Reading an antibody interface with a Bacillales ABM domain protein

The starting design is an antibody Fv whose loops lie across the helices and strands of its target, an ABM domain-containing protein from Bacillales. All structures and outcomes here are computed rather than measured, with each change in binding reflecting how a structure prediction model rates that variant's interface.

Target sequence: MIIIHAFLKVEPIHRNEFLEQAKKVTMPSQEEEGNISYQFFEDPEQPNEFVFIEKWKDQAAITYHEQTSHFKTFVSNVPGLLREPLHVELFEAAARQ

Starting design: VH: EVQLVQSGAEVKKPGSSVKVSCKASGGTFRNYIFSWVRQAPGQGLEWMGGILLILGTINYAQKFQGRVTITADESTSTAYMELSSLRSEDTAVYYCARYIWYFYDEEIWGQGTLVTVSS VL: NFMLTQPHSVSESPGKTVTISCTRSSGSIADGFVYWYQQRPGSAPTTVIYRDNNRASGVPDRFSGSIDSSSNSASLTISGLKTEDEADYYCQSTGSSSTTLVFGGGTKLTVL

The two are predicted to dock like this:
């Protein structure tokens, strides 16, 4: 299982457009066979700072996701809404045996 | 601001190997997709392979499969490309380039490294 | 796997408009992100267009990129041509993974 955290700091003037784009990418991503979960949250202490928390079965699932139209739409529309570049962290979860 | 600085020019004999380094300054190295691209004299740009450190993904162009090894060292913010079994046809300028994974921003290029393979 | 085809050379007069094509051989041009690079003799390439139609930092507004799904191609358009625009131009698309790239053969632009 692969876990992705994508941190986005949104310019306040772009908040509403960001939320629209975030909602648009969420449900189609959740419908992908390789997706375990896909959600985004806002920091209550830091307005307009968001994190996507994503769980994927494997690398192949992530590679497929990157080629979907909903991913490409997000990547085309969101970077211009941010105060600084996206920050991403990734974790590989090992099964307990 | 991100810059890519490559190692200096090299002269090699046929059958030997070369390892070119590409040091990134600024930004978050772990999120970079690094590409290695070469250009033989008077020729176009030829993709050799790429690495994405955060996913551990490495891909090579079929032409170079078995001769090229791409690695990265996060502690020094440096990507490497090693090409083995050198031939005179491998004489080229070798470029590293990078863009940020997930957003596909503008690609930043290194200055290039001339590798000359001669007997 | 696919190829990107560019014209070998194009030429046009200062002040005019030129379009350089980049045609994808199989699959859809819309399946990847297209980049355009400018390269002057003796220099490293520099990005002029990224992610289909975004101008890189410092690139003048007279440079534009576009995608045409009906002809399965990308285009770089340079209006108001200047002599400093004379260079080689390469298109490149992302492949089947984030680390896989496909380059066009390059186009030599001459400004007469």
């Amino acid at each position: 299982m692969i876990i992705i955290h994508a941190f986005l700091k949104v310019e306040p003037i772009h908040r509403n457009e960001f939320l629209e784009q975030a909602k648009k990418v969420t449900m189609p991503s959740q419908e992908e066979e390789g997706n375990i979960s896909y959600q985004f949250f806002e920091d209550p202490e830091q307005p307009n700072e968001f994190v996507f928390i994503e769980k994927w079965k494997d690398q192949a699932a992530i590679t497929y996701h990157e080629q979907t139209s909903h991913f490409k739409t997000f990547v085309s529309n969101v970077p211009g809404l941010l105060r600084e570049p996206l920050h991403v962290e990734l974790f590989e979860a090992a099964a307990r045996q | 601001e991100v810059q890519l600085v490559q190692s200096g020019a090299e002269v090699k004999k046929p059958g030997s190997s070369v390892k070119v380094s590409c040091k990134a300054s600024g930004g978050t190295f772990r999120n970079y997709i690094f590409s290695w691209v070469r250009q033989a004299p008077g020729q176009g740009l030829e993709w050799m392979g790429g690495i994405l450190l955060i996913l551990g993904t490495i891909n090579y162009a079929q032409k170079f499969q078995g001769r090229v090894t791409i690695t990265a060292d996060e502690s020094t913010s440096t990507a490497y490309m090693e090409l083995s079994s050198l031939r005179s046809e491998d004489t080229a300028v070798y470029y590293c380039a990078r863009y940020i994974w997930y957003f596909y921003d503008e690609e930043i290029w290194g200055q290039g490294t001339l590798v000359t393979v001669s007997s | 796997n696919f190829m990107l085809t560019q014209p070998h050379s194009v030429s046009e007069s200062p002040g005019k408009t030129v379009t350089i094509s980049c045609t994808r051989s199989s699959g859809s041009i819309a399946d990847g992100f297209v980049y355009w690079y400018q390269q002057r003799p003796g220099s490293a390439p520099t990005t002029v267009i990224y992610r289909d139609n975004n101008r890189a930092s410092g690139v003048p507004d007279r440079f534009s990129g576009s995608i045409d799904s009906s002809s399965n191609s990308a285009s770089l358009t340079i209006s108001g041509l200047k002599t400093e625009d004379e260079a080689d131009y390469y298109c490149q698309s992302t492949g089947s993974s984030s680390t896989t790239l496909v380059f066009g053969g390059g186009t030599k632009l001459t400004v007469l």

Heavy- and light-chain residues carry the prefixes H: and L:, and target residues have none. Numbering is sequential along each chain and follows no antibody scheme.

CDR-H3 sits in the middle of the site. H:W101 hydrogen-bonds to E66 and H:Y102 to E54, while H:F103 rests on P79, L82 and L86, and H:Y104 on F71. In CDR-H2, H:I54 and H:L55 cover the strand residue L90. The light chain meets a helix, with L:F33 against K72 and V75, and L:R51 bonded to the V75 backbone. This design is the current lead until a mutant improves on it, and each mutant is built from and compared with the lead of the moment.

1. Problem: H:L55 touches I62 and L90, while H:I100 in CDR-H3 has no steady target contact. What does H:L55M/H:I100L do? Solution: The pair is computed to be strongly favorable and becomes the current lead. H:M55 keeps both contacts and adds packing and a backbone hydrogen bond with Q59, while H:L100 finds no steady partner. Elsewhere, H:Y102 gains A6 and L:S98 bonds to E66. Flexible methionine may fit better between helix and strand, though this mutant cannot separate the two mutations.

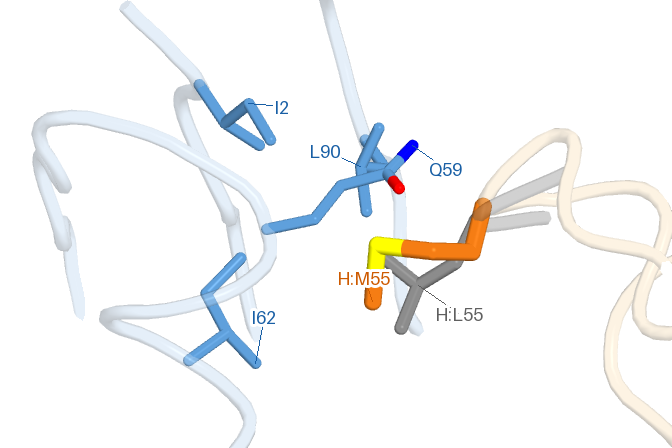
H:L55M is shown with I2, Q59, I62 and L90, the old side chain in gray, the new one in orange and target residues in blue. Dashes in these pictures mark polar contacts in a single prediction; some don't hold up in repeat predictions, and the text doesn't count them.

2. Problem: H:I54 lies on V88, E89 and L90, and L:S96 in CDR-L3 grazes T63 and Q67. How does H:I54W/L:S96Q fare? Solution: It is expected to hurt badly. L:Q96 makes a backbone hydrogen bond with Q67, but H:W54 retains only L90, which H:M55 loses. Tryptophan may be too bulky to lie along this strand.

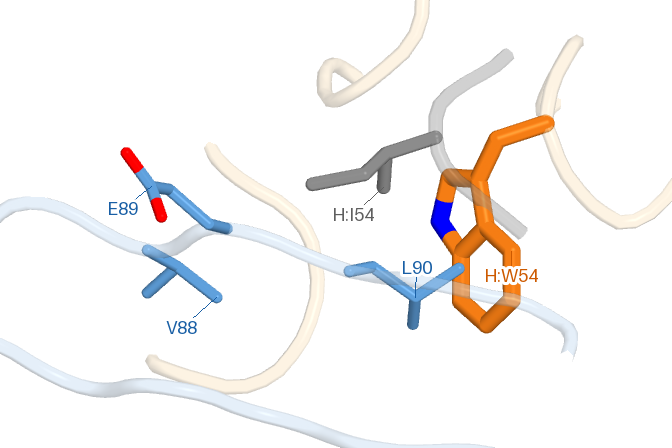
H:I54W is shown with V88, E89 and L90.

3. Problem: In CDR-L3, L:G95 brushes Q67 and L:S98 hydrogen-bonds to E66. What follows from L:G95L/L:S98R? Solution: The result is computed to be unfavorable. Neither new residue holds a target contact, even though arginine could in principle pair with E66, and H:M55 loses its bond to Q59. The larger side chains may shift how the Fv sits.

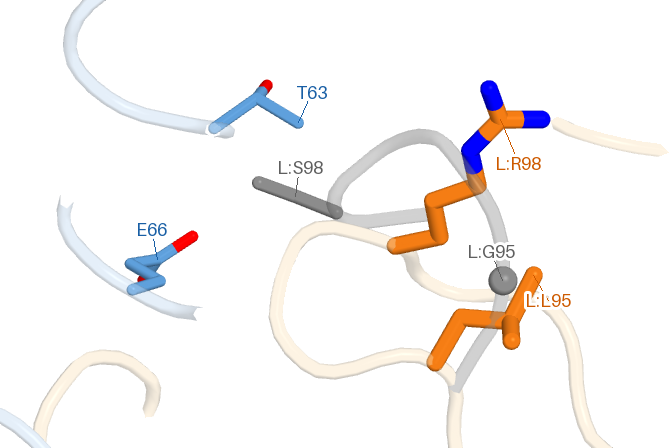
L:G95L and L:S98R appear with T63 and E66.

4. Problem: H:Y102 contacts A6, L86 and V88 and bonds to E54, while L:G32 in CDR-L1 makes a backbone hydrogen bond to K72. What about H:Y102T/L:G32Y? Solution: This mutant is computed to be strongly unfavorable. H:T102 only skims its neighbors, and L:Y32 lies on Q67 without the K72 bond. Lost packing at H:102, a disturbed CDR-L1, or both could be responsible.

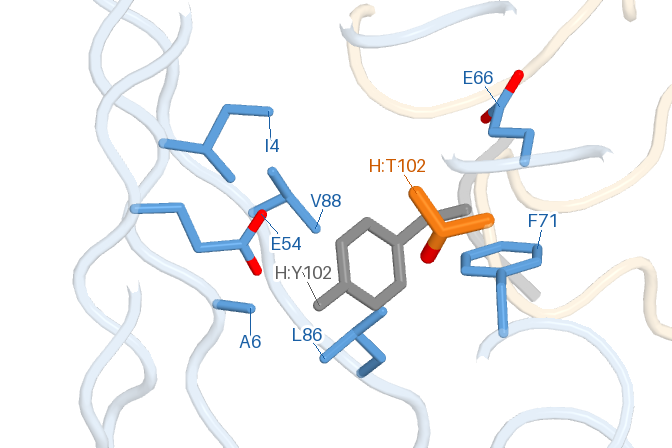
H:Y102T is drawn among target residues including A6, E54, L86 and V88.

5. Problem: L:R51 in CDR-L2 leans on V75 and bonds to its backbone, and L:S96 grazes T63 and Q67. Does L:R51K/L:S96D change anything? Solution: It is computed to be about neutral, so the current lead stays. L:K51 loses the packing but keeps the hydrogen bond, and L:D96 remains peripheral. Lysine appears to be an adequate substitute donor.

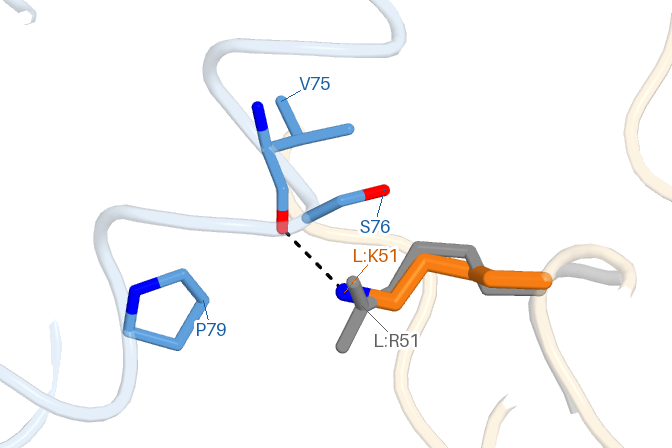
L:R51K is shown with V75, S76 and P79.

6. Problem: H:Y102 bonds to E54 amid A6, L86 and V88, and the backbone of L:A30 in CDR-L1 bonds to K72. What comes of H:Y102K/L:A30W? Solution: Little change is expected, and neither mutation is kept. H:K102 forms a salt bridge with E54 and touches L86, while L:W30 adds packing against K72. These gains may offset losses, which include the bond from H:Y104 to E66.

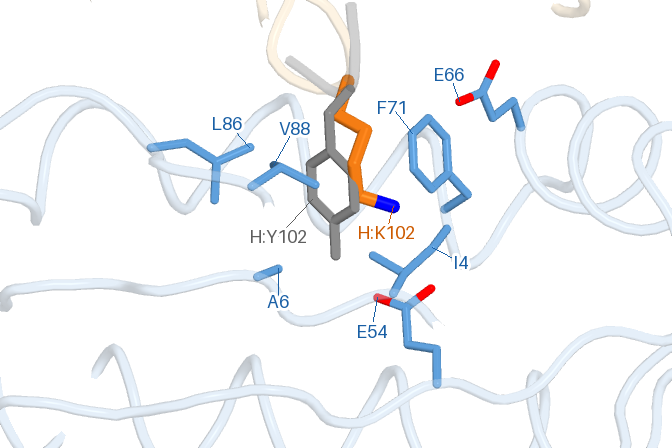
H:Y102K appears with target residues including E54, E66 and L86.

7. Problem: H:M55 touches Q59, I62 and L90, and H:Y102 reaches E54, A6, L86 and V88. How does H:M55F/H:Y102F compare? Solution: It is expected to hurt greatly. H:F55 keeps its neighbors but loses the Q59 backbone bond, and H:F102 holds only L86. In the light chain, L:G32 loses its hydrogen bond and L:D52 its salt bridge to K72. This suggests a wider shift, which either mutation could cause.

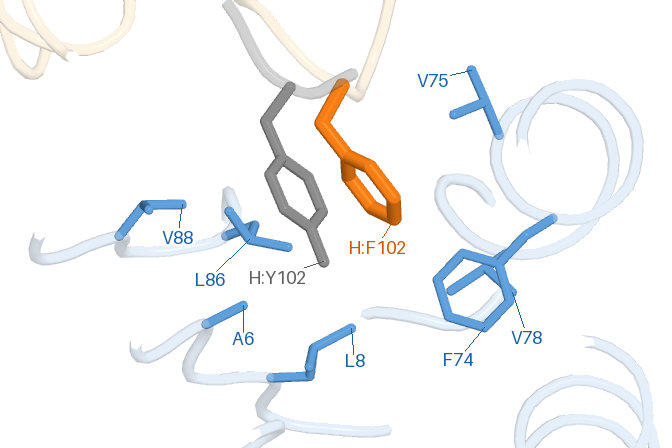
H:Y102F is drawn with A6, L8, F74, V75, V78, L86 and V88.

8. Problem: L:F33 in CDR-L1 rests against F71, K72 and V75. What is the effect of L:F33G? Solution: This single mutation is computed to be highly unfavorable. Glycine makes no lasting contact, and even H:M55 loses I62 and its Q59 bond. The ring probably steadies the whole Fv by covering a largely nonpolar patch of helix.

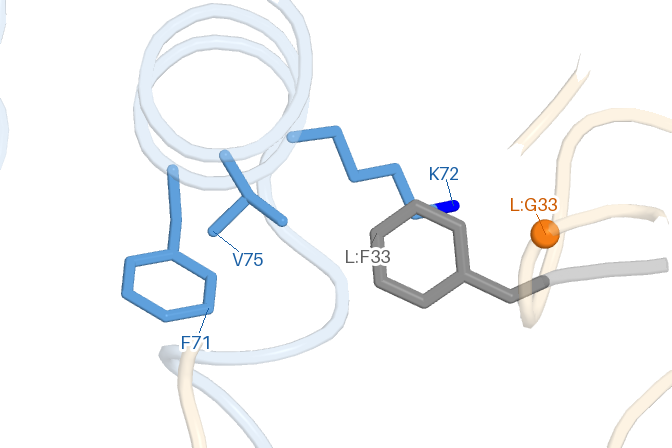
L:F33G is shown with F71, K72 and V75.

9. Problem: H:Y102 bonds to E54 and touches A6, L86 and V88, while H:Y104 bonds to E66 and lies against it and F71. What happens with H:Y102P/H:Y104F? Solution: Predicted binding is about unchanged, and the current lead stands. Both hydrogen bonds disappear, but H:P102 still meets L86 and V88, and H:F104 still meets F71. Nonpolar contact may matter more here than the hydroxyl groups.

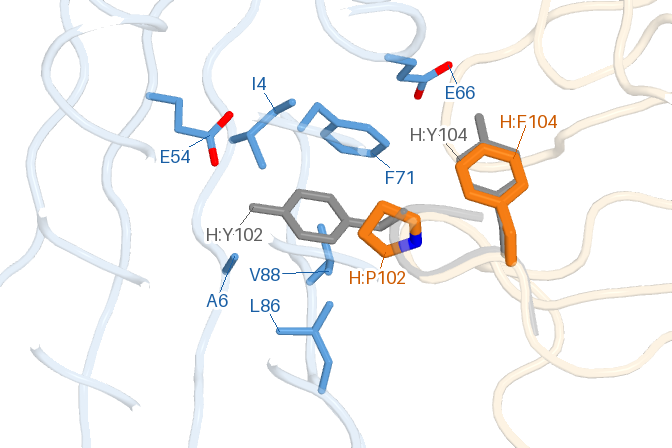
H:Y102P and H:Y104F appear with target residues including E54, E66, F71, L86 and V88.

10. Problem: L:F33 covers F71, K72 and V75, and L:S96 lightly touches T63 and Q67. How does L:F33L/L:S96A do? Solution: The pair is expected to hurt severely. L:A96 gains a backbone bond to Q67, but L:L33 has no stable contact, and the links from L:G32 and L:D52 to K72 vanish. Together with the glycine result, this suggests that L:33 needs the reach and flat face of a ring.

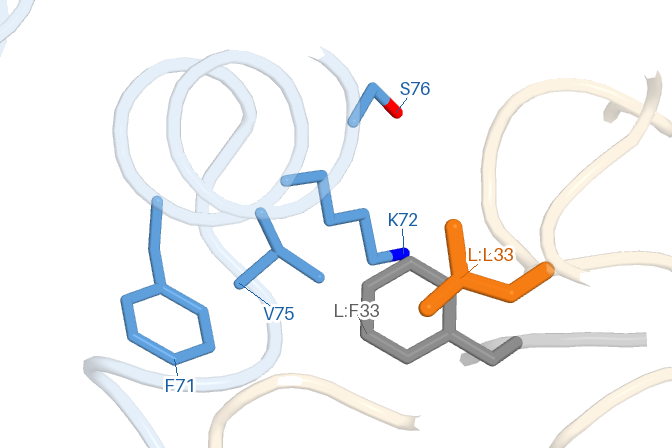
L:F33L is drawn with F71, K72, V75 and S76.

11. Problem: L:D31 in CDR-L1 only brushes E66 and Q67. What does L:D31W bring? Solution: The mutation is computed to be roughly neutral and is not kept. Tryptophan settles against Q67, but covering a polar side chain at the edge of the site probably adds little.

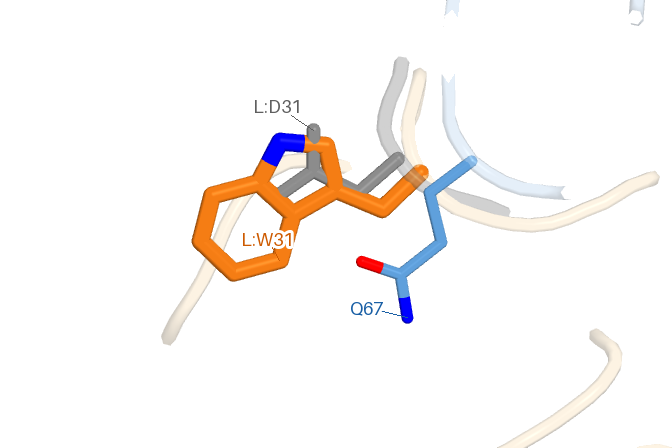
L:D31W is shown with Q67.

12. Problem: L:R51 holds V75 by packing and a bond to its backbone, and L:S96 skims T63 and Q67. What about L:R51Y/L:S96T? Solution: This combination is expected to hurt. L:Y51 touches V75 without the hydrogen bond, L:T96 grazes Q67, and H:Y102 leaves A6 and L86. Since lysine kept the bond and was tolerated, its loss is a plausible cause.

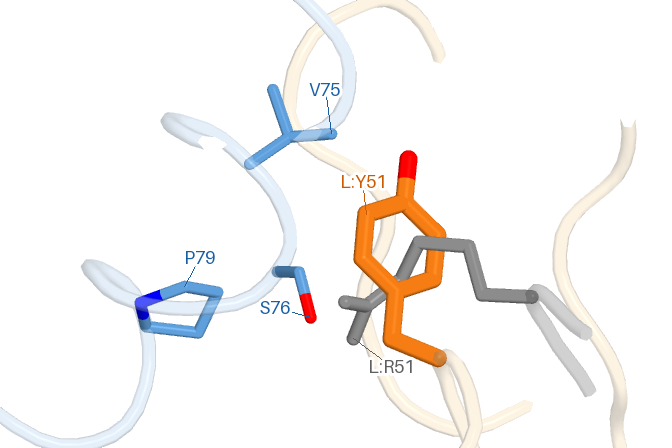
L:R51Y appears with V75, S76 and P79.

13. Problem: H:N31 in CDR-H1 scarcely reaches V88, and the backbone of L:G32 bonds to K72. How does H:N31I/L:G32S fare? Solution: Computed to be favorable, it becomes the current lead. H:I31 only brushes L86 and V88, and L:S32 preserves the K72 bond, while H:W101 loses L90 and L:S98 its bond to E66. These contacts do not explain the gain, and neither mutation can be credited alone.

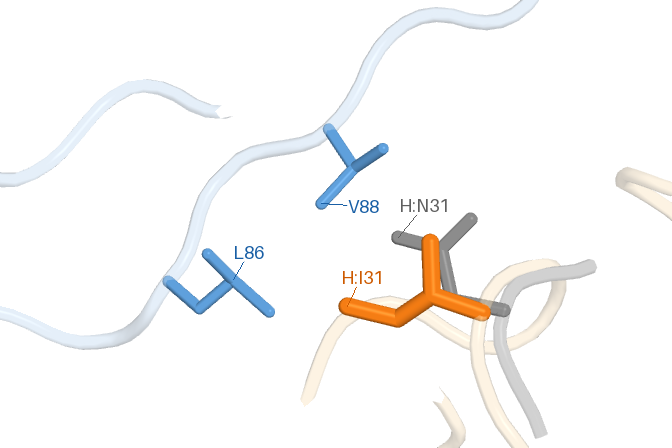
H:N31I is drawn with L86 and V88.

14. Problem: H:M55 lies against Q59, I62 and L90, with a backbone bond to Q59. What does the reversion H:M55L do? Solution: Returning to leucine is computed to be unfavorable. H:L55 keeps only L90. With this position changed alone, the result supports the idea that methionine's longer, unbranched chain spans the gap from strand to helix.

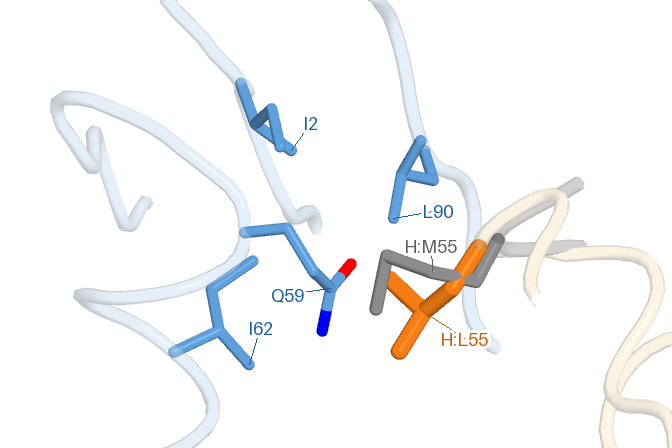
H:M55L is shown with I2, Q59, I62 and L90.

15. Problem: H:Y99 in CDR-H3 makes no consistent contact with the target. Does H:Y99T matter? Solution: It is expected to help, and this mutant becomes the current lead. Threonine has no steady contact either, but H:W101 gains packing against V88. The effect is presumably indirect, perhaps through the shape of the loop.

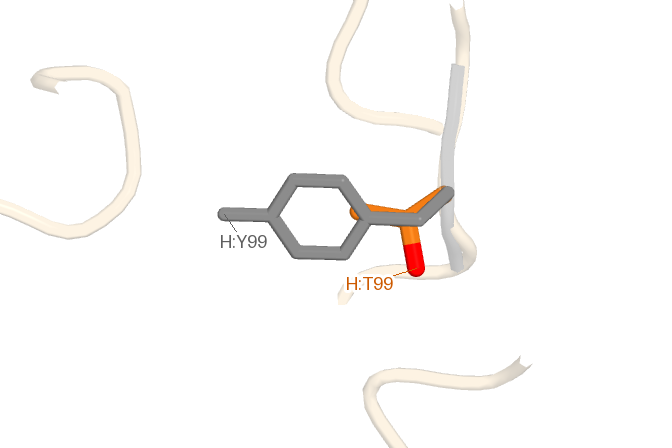
H:Y99T is shown with no target residue close enough to draw.

16. Problem: H:M55 spans Q59, I62 and L90, and H:Y102 now touches A6 and L86 and bonds to E54. What follows from H:M55F/H:Y102P? Solution: The outcome is computed to be very unfavorable. H:F55 keeps its packing but again lacks the Q59 bond, and H:P102 contacts only L86. Proline was tolerated in an earlier background, whereas both mutants with H:F55 fare badly, so suspicion falls on the rigid ring without proof.

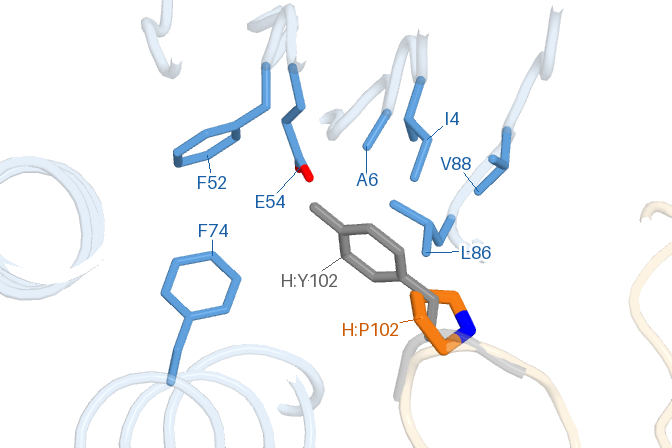
H:Y102P appears with target residues including A6, E54, L86 and V88.

17. Problem: H:W101 touches I4 and V88 and bonds to E66, and H:F103 nestles among V75, V78, P79, L82 and L86. What does H:W101Y/H:F103R do? Solution: It is expected to hurt greatly. The model cannot place the Fv reliably, so no new contacts can be read. Burying arginine's charge in a hydrophobic patch is a likely cost, and the smaller ring at H:101 may contribute.

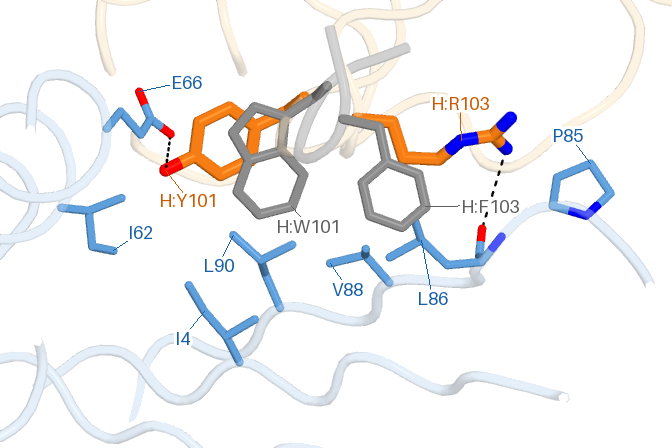
H:W101Y and H:F103R are drawn with target residues including I4, E66, L86 and V88.

18. Problem: L:D31 now rests on Q67, and L:S96 grazes T63. How does L:D31G/L:S96D compare? Solution: No appreciable change is computed, and the current lead is retained. L:G31 just brushes Q67, as L:D96 does T63. Both positions seem to contribute little.

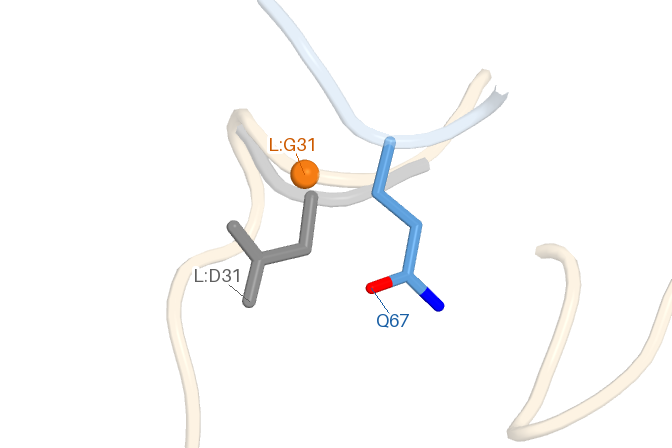
L:D31G is shown with Q67.

The best design overall is mutant 15, which carries H:N31I/H:L55M/H:Y99T/H:I100L/L:G32S. It is computed to be far more favorable than the start, and its interface is predicted with confidence.

Final design: VH: EVQLVQSGAEVKKPGSSVKVSCKASGGTFRIYIFSWVRQAPGQGLEWMGGILLIMGTINYAQKFQGRVTITADESTSTAYMELSSLRSEDTAVYYCARTLWYFYDEEIWGQGTLVTVSS VL: NFMLTQPHSVSESPGKTVTISCTRSSGSIADSFVYWYQQRPGSAPTTVIYRDNNRASGVPDRFSGSIDSSSNSASLTISGLKTEDEADYYCQSTGSSSTTLVFGGGTKLTVL

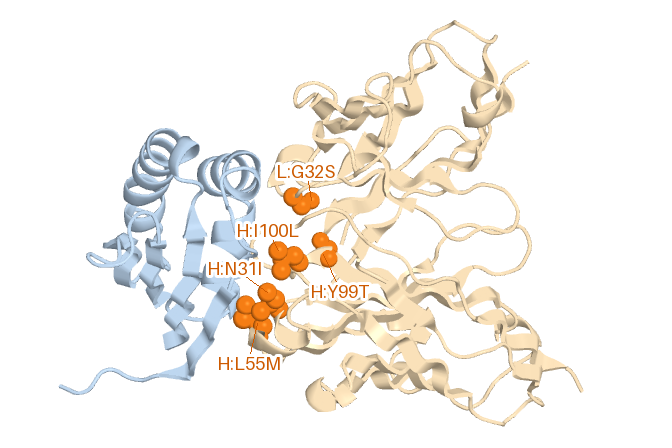
The final complex is shown with the target in pale blue, the binder in pale orange and the side chains that differ from the start as orange spheres.

For this target, the predictions favor an aromatic CDR-H3 center, with H:W101 against I4 and V88 and bonded to E66, and H:F103 in the hydrophobic patch formed by V75, V78, P79, L82 and L86, though these two were only changed together. On one flank they favor flexible methionine at H:55, linking Q59 and I62 to L90, beside a compact aliphatic residue at H:54. On the other they favor phenylalanine at L:33 and a long hydrogen-bond donor, arginine or lysine, at L:51, with the CDR-L1 backbone and L:D52 holding K72.

Threonine at H:99 and the pair H:I31/L:S32 are also expected to help, despite adding little direct contact. Positions L:31 and L:96 appear permissive, and H:102 accepts lysine or proline in some combinations. The predictions argue against leucine at H:55 and against removing the ring at L:33. With less certainty, because the mutations came in pairs, they also disfavor bulky rings at H:54, H:55 and L:32, tyrosine at L:51, threonine at H:102, large side chains at L:95 and L:98, and a positive charge at H:103.